User: The target is the tail assembly chaperone from Nocardia farcinica.

Target sequence: MSRNRNRRPRPAGAPEPQDFKPKSPAEREAKGGDTVEVKFRGMTFEVAADPAKWSYWQVTQWLPSNNFANACIGLLGPGQTAKIHMRYPDLTSVGALELFSELFMEIAKATGFGNTGNS

Starting minibinder: LIHQIYYIAMMAQIEVFKEAKKQGKSGLLLKLNSMMNKKNEKFYKELEKKMKTKSDKELLKDAEEYAKKLIKEGKEYVKNN

Here is the predicted structure of the unmutated complex.
């Protein structure tokens, strides 16, 4: 594609950052404080690793009502959410409840959301 | 603590969704979601008051008991509809 690019996954010919690529996947996982990978139905997503830092307006406000879809969308952002849309272009409301409840479960496992670890 | 309680309630709701799917009644998921979310809303309002006087361990126990009740009632609803 354009040489020298590197922004984010959803750009179309956007200007390139000057940094080229992360050092290694293992180093990114070792950071542990930024993002964590979640694998779901053959897709891979990156979500904020620390639930205490999740955005209230985009994520946490949805949890008391178990709005799995909005919570997941807030955690993924529009770019990663688009992967789901492309994979399931005919997703129904019932299918979305199934998909996003299961996806949120995987996110919770990966981030330690709901675990007793610290309290 | 509050994230643990959210997780417990979410797990209960997902368990009911799995049961409905297992019985071929995925058509009930929207109604189940609405019914259980209303119950969860009331539970969380009472929980906020209890957080002022109860220990974390007591609150988690209350949440687990609530979740068991939610699962039992949800599975009965799936069976009867």
């Amino acid at each position: 594609m354009s040489r020298n690019r590197n922004r984010r996954p959803r750009p179309a010919g956007a200007p390139e950052p000057q940094d080229f690529k992360p050092k290694s996947p293992a180093e990114r996982e070792a950071k542990g404080g930024d993002t964590v990978e979640v694998k779901f139905r053959g897709m891979t997503f990156e979500v904020a690793a620390d639930p205490a830092k999740w955005s209230y307006w985009q994520v946490t406000q949805w949890l008391p009502s178990n709005n799995f879809a909005n919570a997941c969308i807030g955690l993924l952002g529009p770019g990663q959410t688009a992967k789901i849309h492309m994979r399931y272009p005919d997703l129904t409301s019932v299918g979305a409840l199934e998909l996003f409840s299961e996806l949120f479960m995987e996110i919770a496992k990966a981030t330690g959301f709901g675990n007793t670890g610290n309290s | 603590l509050i994230h643990q309680i959210y997780y417990i309630a979410m797990m209960a709701q997902i368990e009911v969704f799995k049961e409905a799917k297992k019985q071929g009644k995925s058509g009930l998921l929207l109604k189940l979601n609405s019914m259980m979310n209303k119950k969860n809303e009331k539970f969380y309002k009472e929980l906020e008051k209890k957080m002022k006087t109860k220990s974390d361990k007591e609150l988690l126990k209350d949440a687990e008991e609530y979740a068991k009740k939610l699962i039992k009632e949800g599975k009965e609803y799936v069976k009867n509809n």

Advisor: Every structure and outcome here is a computed prediction, not a measurement.

User: In the binder's first helix, H3 touches target P51 and F113, and M10 touches target L63, N66, F68 and F104. Does H3->M with M10->N improve binding, or is it a liability?

Advisor: It improves predicted binding, and this variant becomes the working design. M3 adds target T60 to the old contacts. N10 stays against target F68 and F104 and hydrogen-bonds to N66 and the L63 backbone. Extra packing and a well-partnered amide may both help, but their shares are unknown.

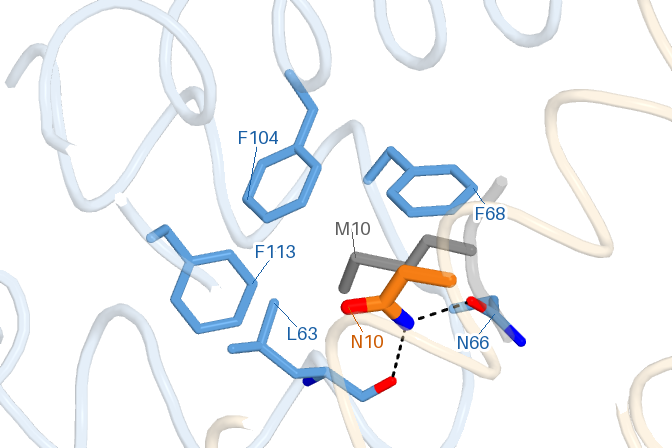
M10->N, with the old side chain gray, the new one orange, and target L63, N66, F68 and F104 blue. Throughout, dashed lines are the polar contacts of just the one model drawn; a bond that most other predictions lack is treated as absent in the text.

User: Binder I14 rests on target F68 and S101, and binder N33 on target L97. With I14->H and N33->L, is the complex more or less stable?

Advisor: Far less stable in the prediction, with no reliable placement of the binder. A polar histidine may suit target F68 poorly, though either substitution could be responsible.

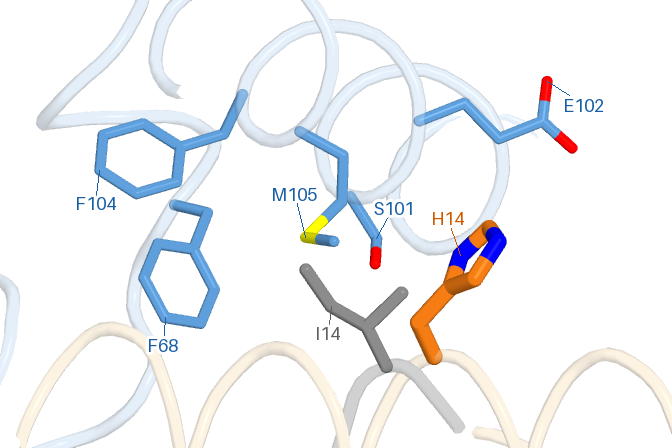
I14->H beside target F68, S101 and M105.

User: Binder N10 hydrogen-bonds to target L63 and N66, and binder S26 to target E98. Does N10->D with S26->A raise, lower or preserve binding?

Advisor: It sharply lowers predicted binding and leaves the arrangement uncertain. Neither new side chain can donate a hydrogen bond, and aspartate may also bury a charge near aromatic rings.

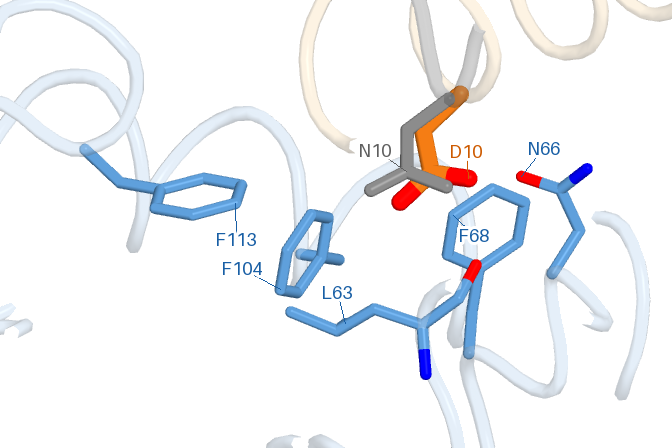
N10->D laid onto the working design's pose, with target L63, N66, F68 and F104.

User: Binder Y7 lies against target F113 and G114. Is binding enhanced by Y7->G together with N10->A, which replaces the amide bonded to target L63 and N66?

Advisor: No, predicted binding is essentially unaltered, and the working design stays. G7 only grazes its partners and A10 touches just target F68. Binder M3 gains target L63, while binder F17 shifts from target L97 to S101. Alanine's preference for helices may offset the lost bonds.

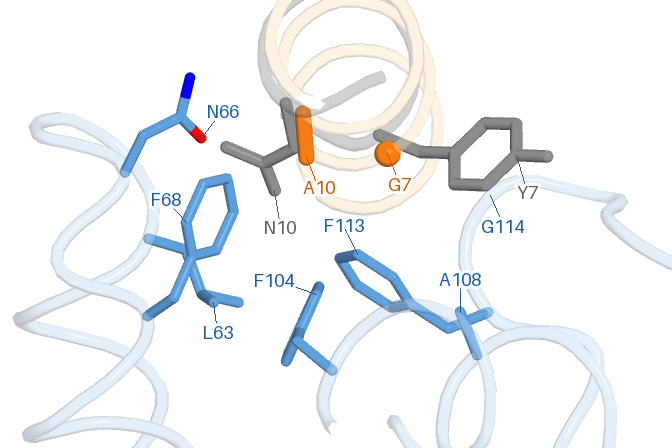
N10->A and Y7->G near target N66, F68, F113 and G114.

User: What does N10->G alone, at that site by target L63, N66, F68 and F104, do to affinity?

Advisor: It greatly reduces predicted affinity, and no dependable complex emerges. Since the alanine variant holds up, lost hydrogen bonds seem an insufficient explanation. Glycine here may loosen the helix and leave target F68 uncovered.

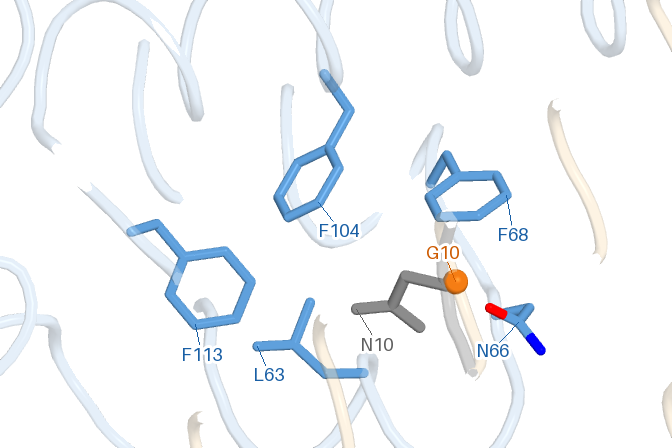
N10->G overlaid on the working design's pose, with target L63, N66, F68 and F104.

User: In the binder's second helix, S26 hydrogen-bonds to target E98. Is the effect of S26->N on affinity positive, negative or null?

Advisor: Null, as modelled, so serine stays. N26 bonds to the same glutamate, probably one neutral donor standing in for another. Gains elsewhere, including a salt bridge from binder K21 to target E98, bring no evident benefit.

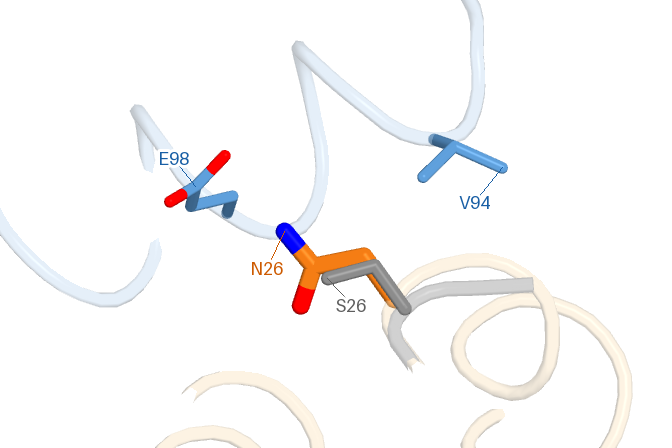
S26->N with target V94 and E98.

User: Binder L29 sits against target L97 and E98. Does L29->I help binding, or is it a liability?

Advisor: It is a severe predicted liability, and the binder's position becomes unclear. Isoleucine branches next to the backbone, which may fit this helical site poorly, but the contacts do not explain so large a loss.

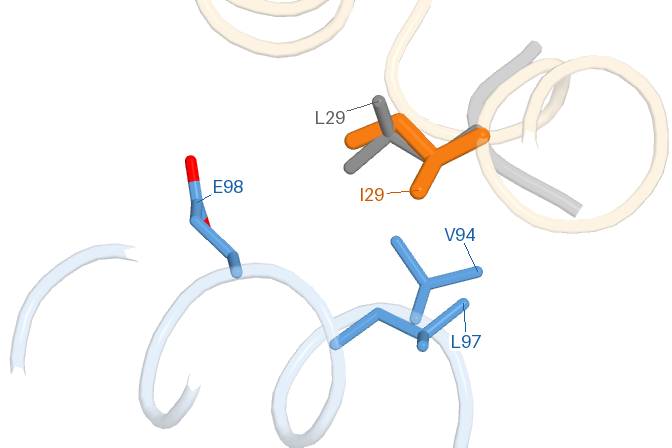
L29->I with target V94, L97 and E98.

User: Binder M3 touches target P51, T60 and F113, and binder Y44 covers target P64. Do M3->I and Y44->D make the complex more or less stable?

Advisor: Much less stable, by prediction, with no trustworthy contacts to read. Aspartate probably cannot replace an aromatic ring against proline, and isoleucine lacks methionine's reach. Either could matter.

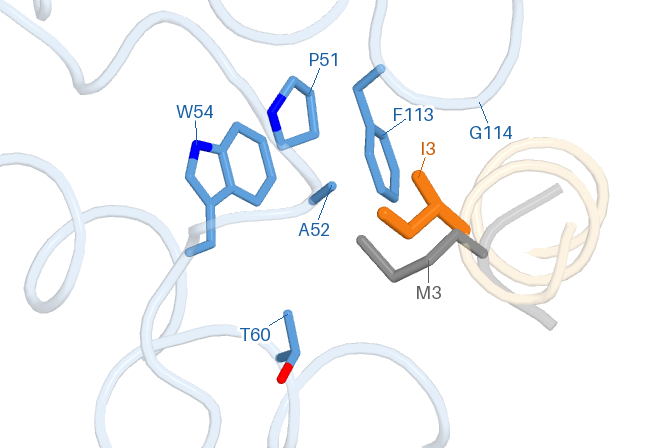
M3->I among target P51, T60 and F113.

User: Binder L30 meets target S93, V94 and L97, and binder N33 also meets that leucine. Does L30->T with N33->I raise, lower or preserve binding?

Advisor: It lowers computed binding steeply, leaving the interface unresolved. Both new residues branch near the backbone and may strain the helix, and threonine offers less nonpolar surface than leucine.

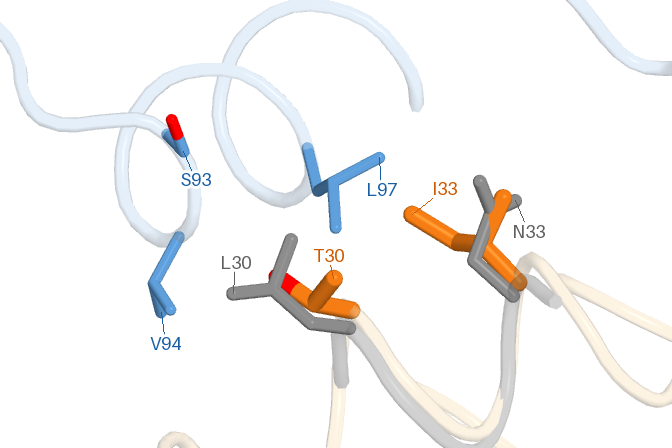
L30->T and N33->I laid onto the working design's pose, with target S93, V94 and L97.

User: Binder Y6 contacts target L63 and P64, and binder Y7 target F113 and G114. Is binding enhanced by Y6->M with Y7->H?

Advisor: No, predicted binding is greatly diminished, and the docking is uncertain. Position 7 accepts glycine in another variant, so suspicion falls on losing the Y6 ring, although histidine could do harm of its own.

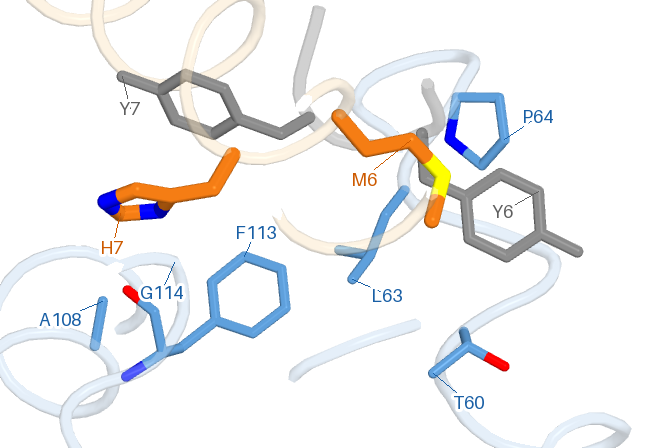
Y6->M and Y7->H beside target L63, P64, F113 and G114.

User: Binder S26 bonds to target E98, and binder L29 touches target L97 and E98. What do S26->R and L29->Y do to affinity?

Advisor: They raise predicted affinity, and both enter the working design. R26 forms a salt bridge with target E98, Y29 keeps leucine's contacts, and both reach target V94. Binder K21 also pairs with target E98, and binder F17 and K18 meet target S101 and M105, respectively. Charge pairing and broader packing plausibly contribute.

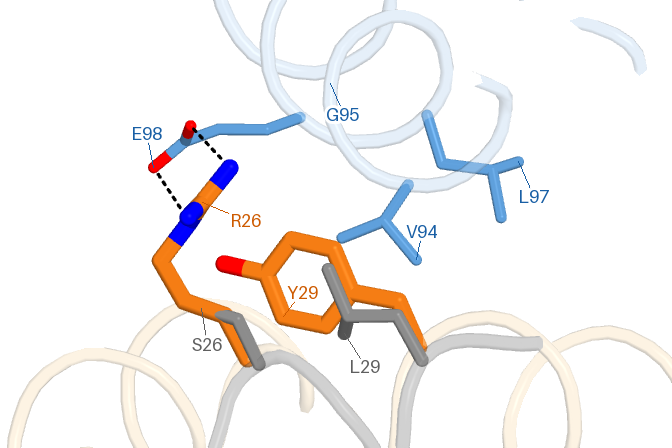
S26->R and L29->Y with target V94, L97 and E98.

User: With binder R26 against target V94 and E98, is the effect of R26->S positive, negative or null?

Advisor: Negative for predicted affinity, so arginine stays. Serine loses the salt bridge and only brushes target V94. With Y29 unchanged, this isolates a benefit from arginine, probably its length and charge.

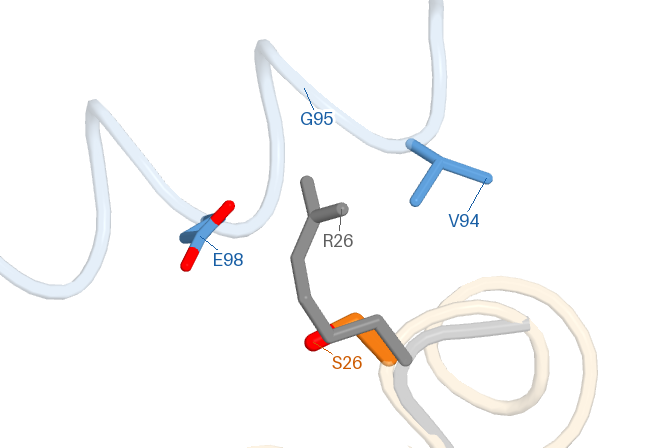
R26->S near target V94, G95 and E98.

User: Binder K21 forms salt bridges with target E98 and E102, and binder L30 contacts target S93, V94 and L97. Is K21->E with L30->M an improvement or a liability?

Advisor: A major predicted liability, with no settled binding mode. The target's glutamates likely repel E21, though methionine may share the blame.

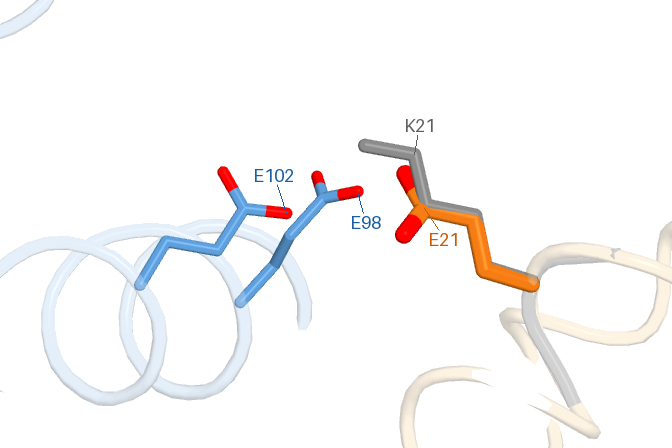
K21->E overlaid on the working design's pose, with target E98 and E102.

User: Binder Y6 touches target L63 and P64, and binder Y44 shares that proline. With Y6->F and Y44->Q, is the complex more or less stable?

Advisor: It is computed to be far less stable, and its geometry is doubtful. Phenylalanine keeps a ring, so losing the one at position 44 seems the likelier cause, but the Y6 hydroxyl could also matter.

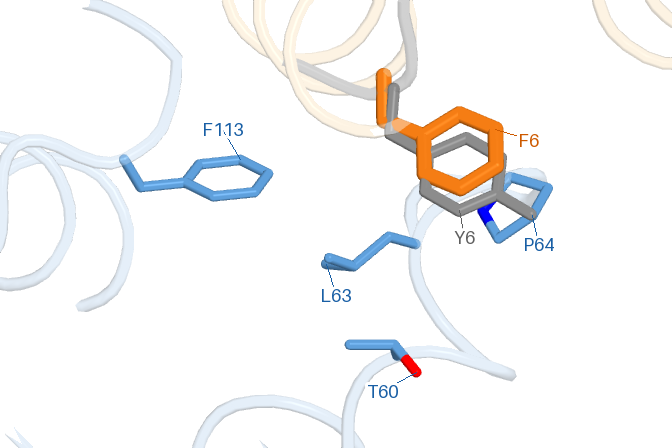
Y6->F beside target T60, L63 and P64.

User: Binder K21 pairs with target E98 and E102, and binder N37 hydrogen-bonds to the backbone of target S65. Does K21->Y with N37->G raise, lower or preserve binding?

Advisor: It lowers predicted binding drastically, and the binder cannot be placed reliably. Tyrosine removes a complementary charge, while glycine removes an amide and may weaken the helix. Their effects cannot be separated.

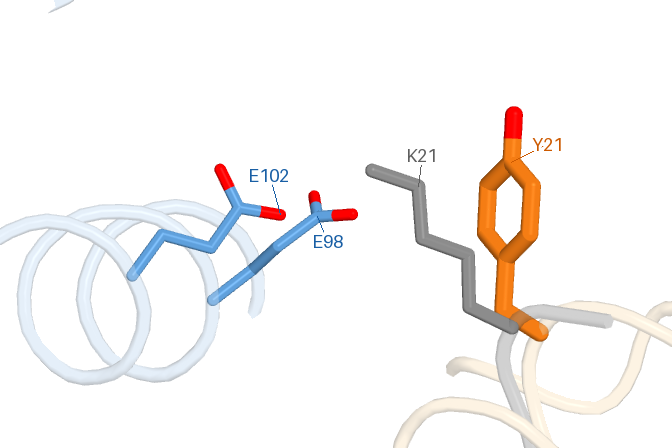
K21->Y with target E98 and E102.

User: Binder K18 leans on target M105. Is binding enhanced by K18->Q?

Advisor: Yes, predicted binding is enhanced, and Q18 joins the working design. It trades that contact for a hydrogen bond to target E102, which may explain the gain. Meanwhile binder F17 leaves target L97, and binder N37 loses its bond to target S65.

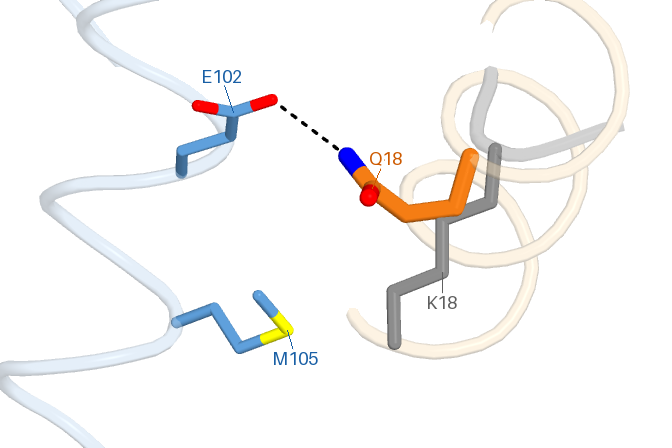
K18->Q beside target E102 and M105.

User: Binder Y7 touches target F113 and G114, while binder K31 has no lasting target contact. What do Y7->G and K31->E do to affinity?

Advisor: They leave expected affinity about the same, and neither is kept. G7 makes only faint contact, and E31 finds no steady partner. Binder M11 gains target A108 and T116, perhaps compensating for the missing ring.

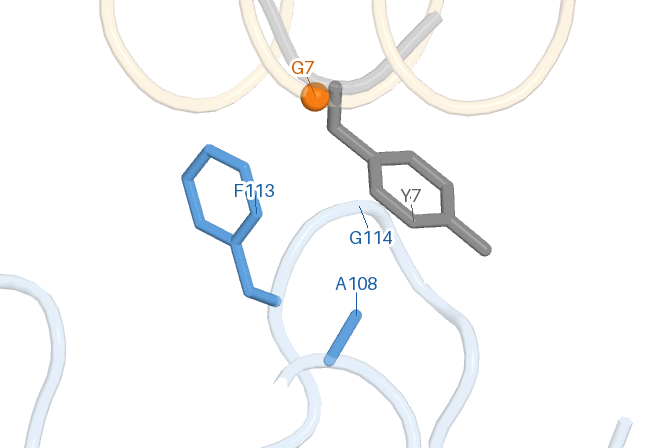
Y7->G near target A108, F113 and G114.

User: Binder S34 has no consistent partner on the target. Is the effect of S34->K positive, negative or null?

Advisor: Null in the prediction, so serine stays. Lysine makes no steady contact either, which probably explains the indifference.

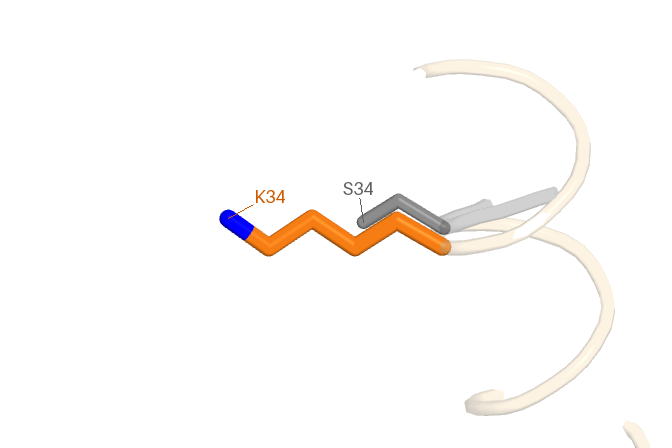
S34->K, with no target residue near enough to be drawn.

User: Which design is best overall, and what does this target want?

Advisor: The working design carrying H3->M, M10->N, K18->Q, S26->R and L29->Y is best, and is predicted to bind far better than the start.

Final sequence: LIMQIYYIANMAQIEVFQEAKKQGKRGLYLKLNSMMNKKNEKFYKELEKKMKTKSDKELLKDAEEYAKKLIKEGKEYVKNN

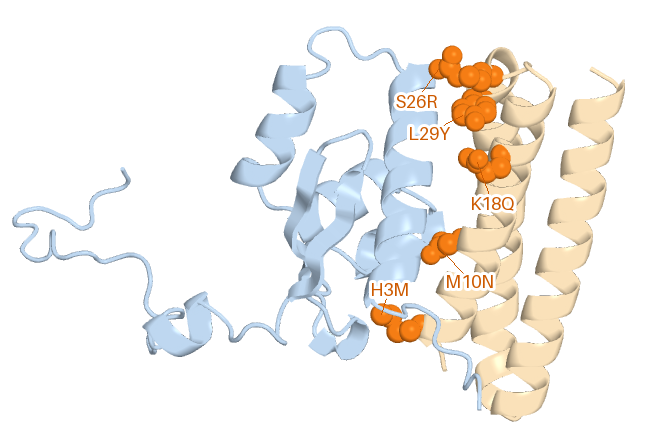
The final complex, with the target pale blue, the binder pale orange and the side chains that differ from the start as orange spheres.

The predictions favor positive charges and hydrogen-bond donors facing target E98 and E102. Binder R26 and Q18 have direct support from single substitutions, while the case for K21 rests on paired ones.

They also favor nonpolar cover: binder M3 by target P51 and F113, binder Y6 and Y44 on target P64, binder I14 on target F68, and binder Y29 and L30 over target V94 and L97. Most of this evidence is likewise paired. At binder position 10, asparagine suits target L63 and N66, and alanine is tolerated alongside G7. Binder positions 7, 31 and 34 appear more forgiving.

The clearest things to avoid in the binder are glycine at 10, isoleucine at 29 and a return to serine at 26. Less certainly, the predictions disfavor acidic residues at 10, 21 or 44, and the loss of either aromatic ring against target P64.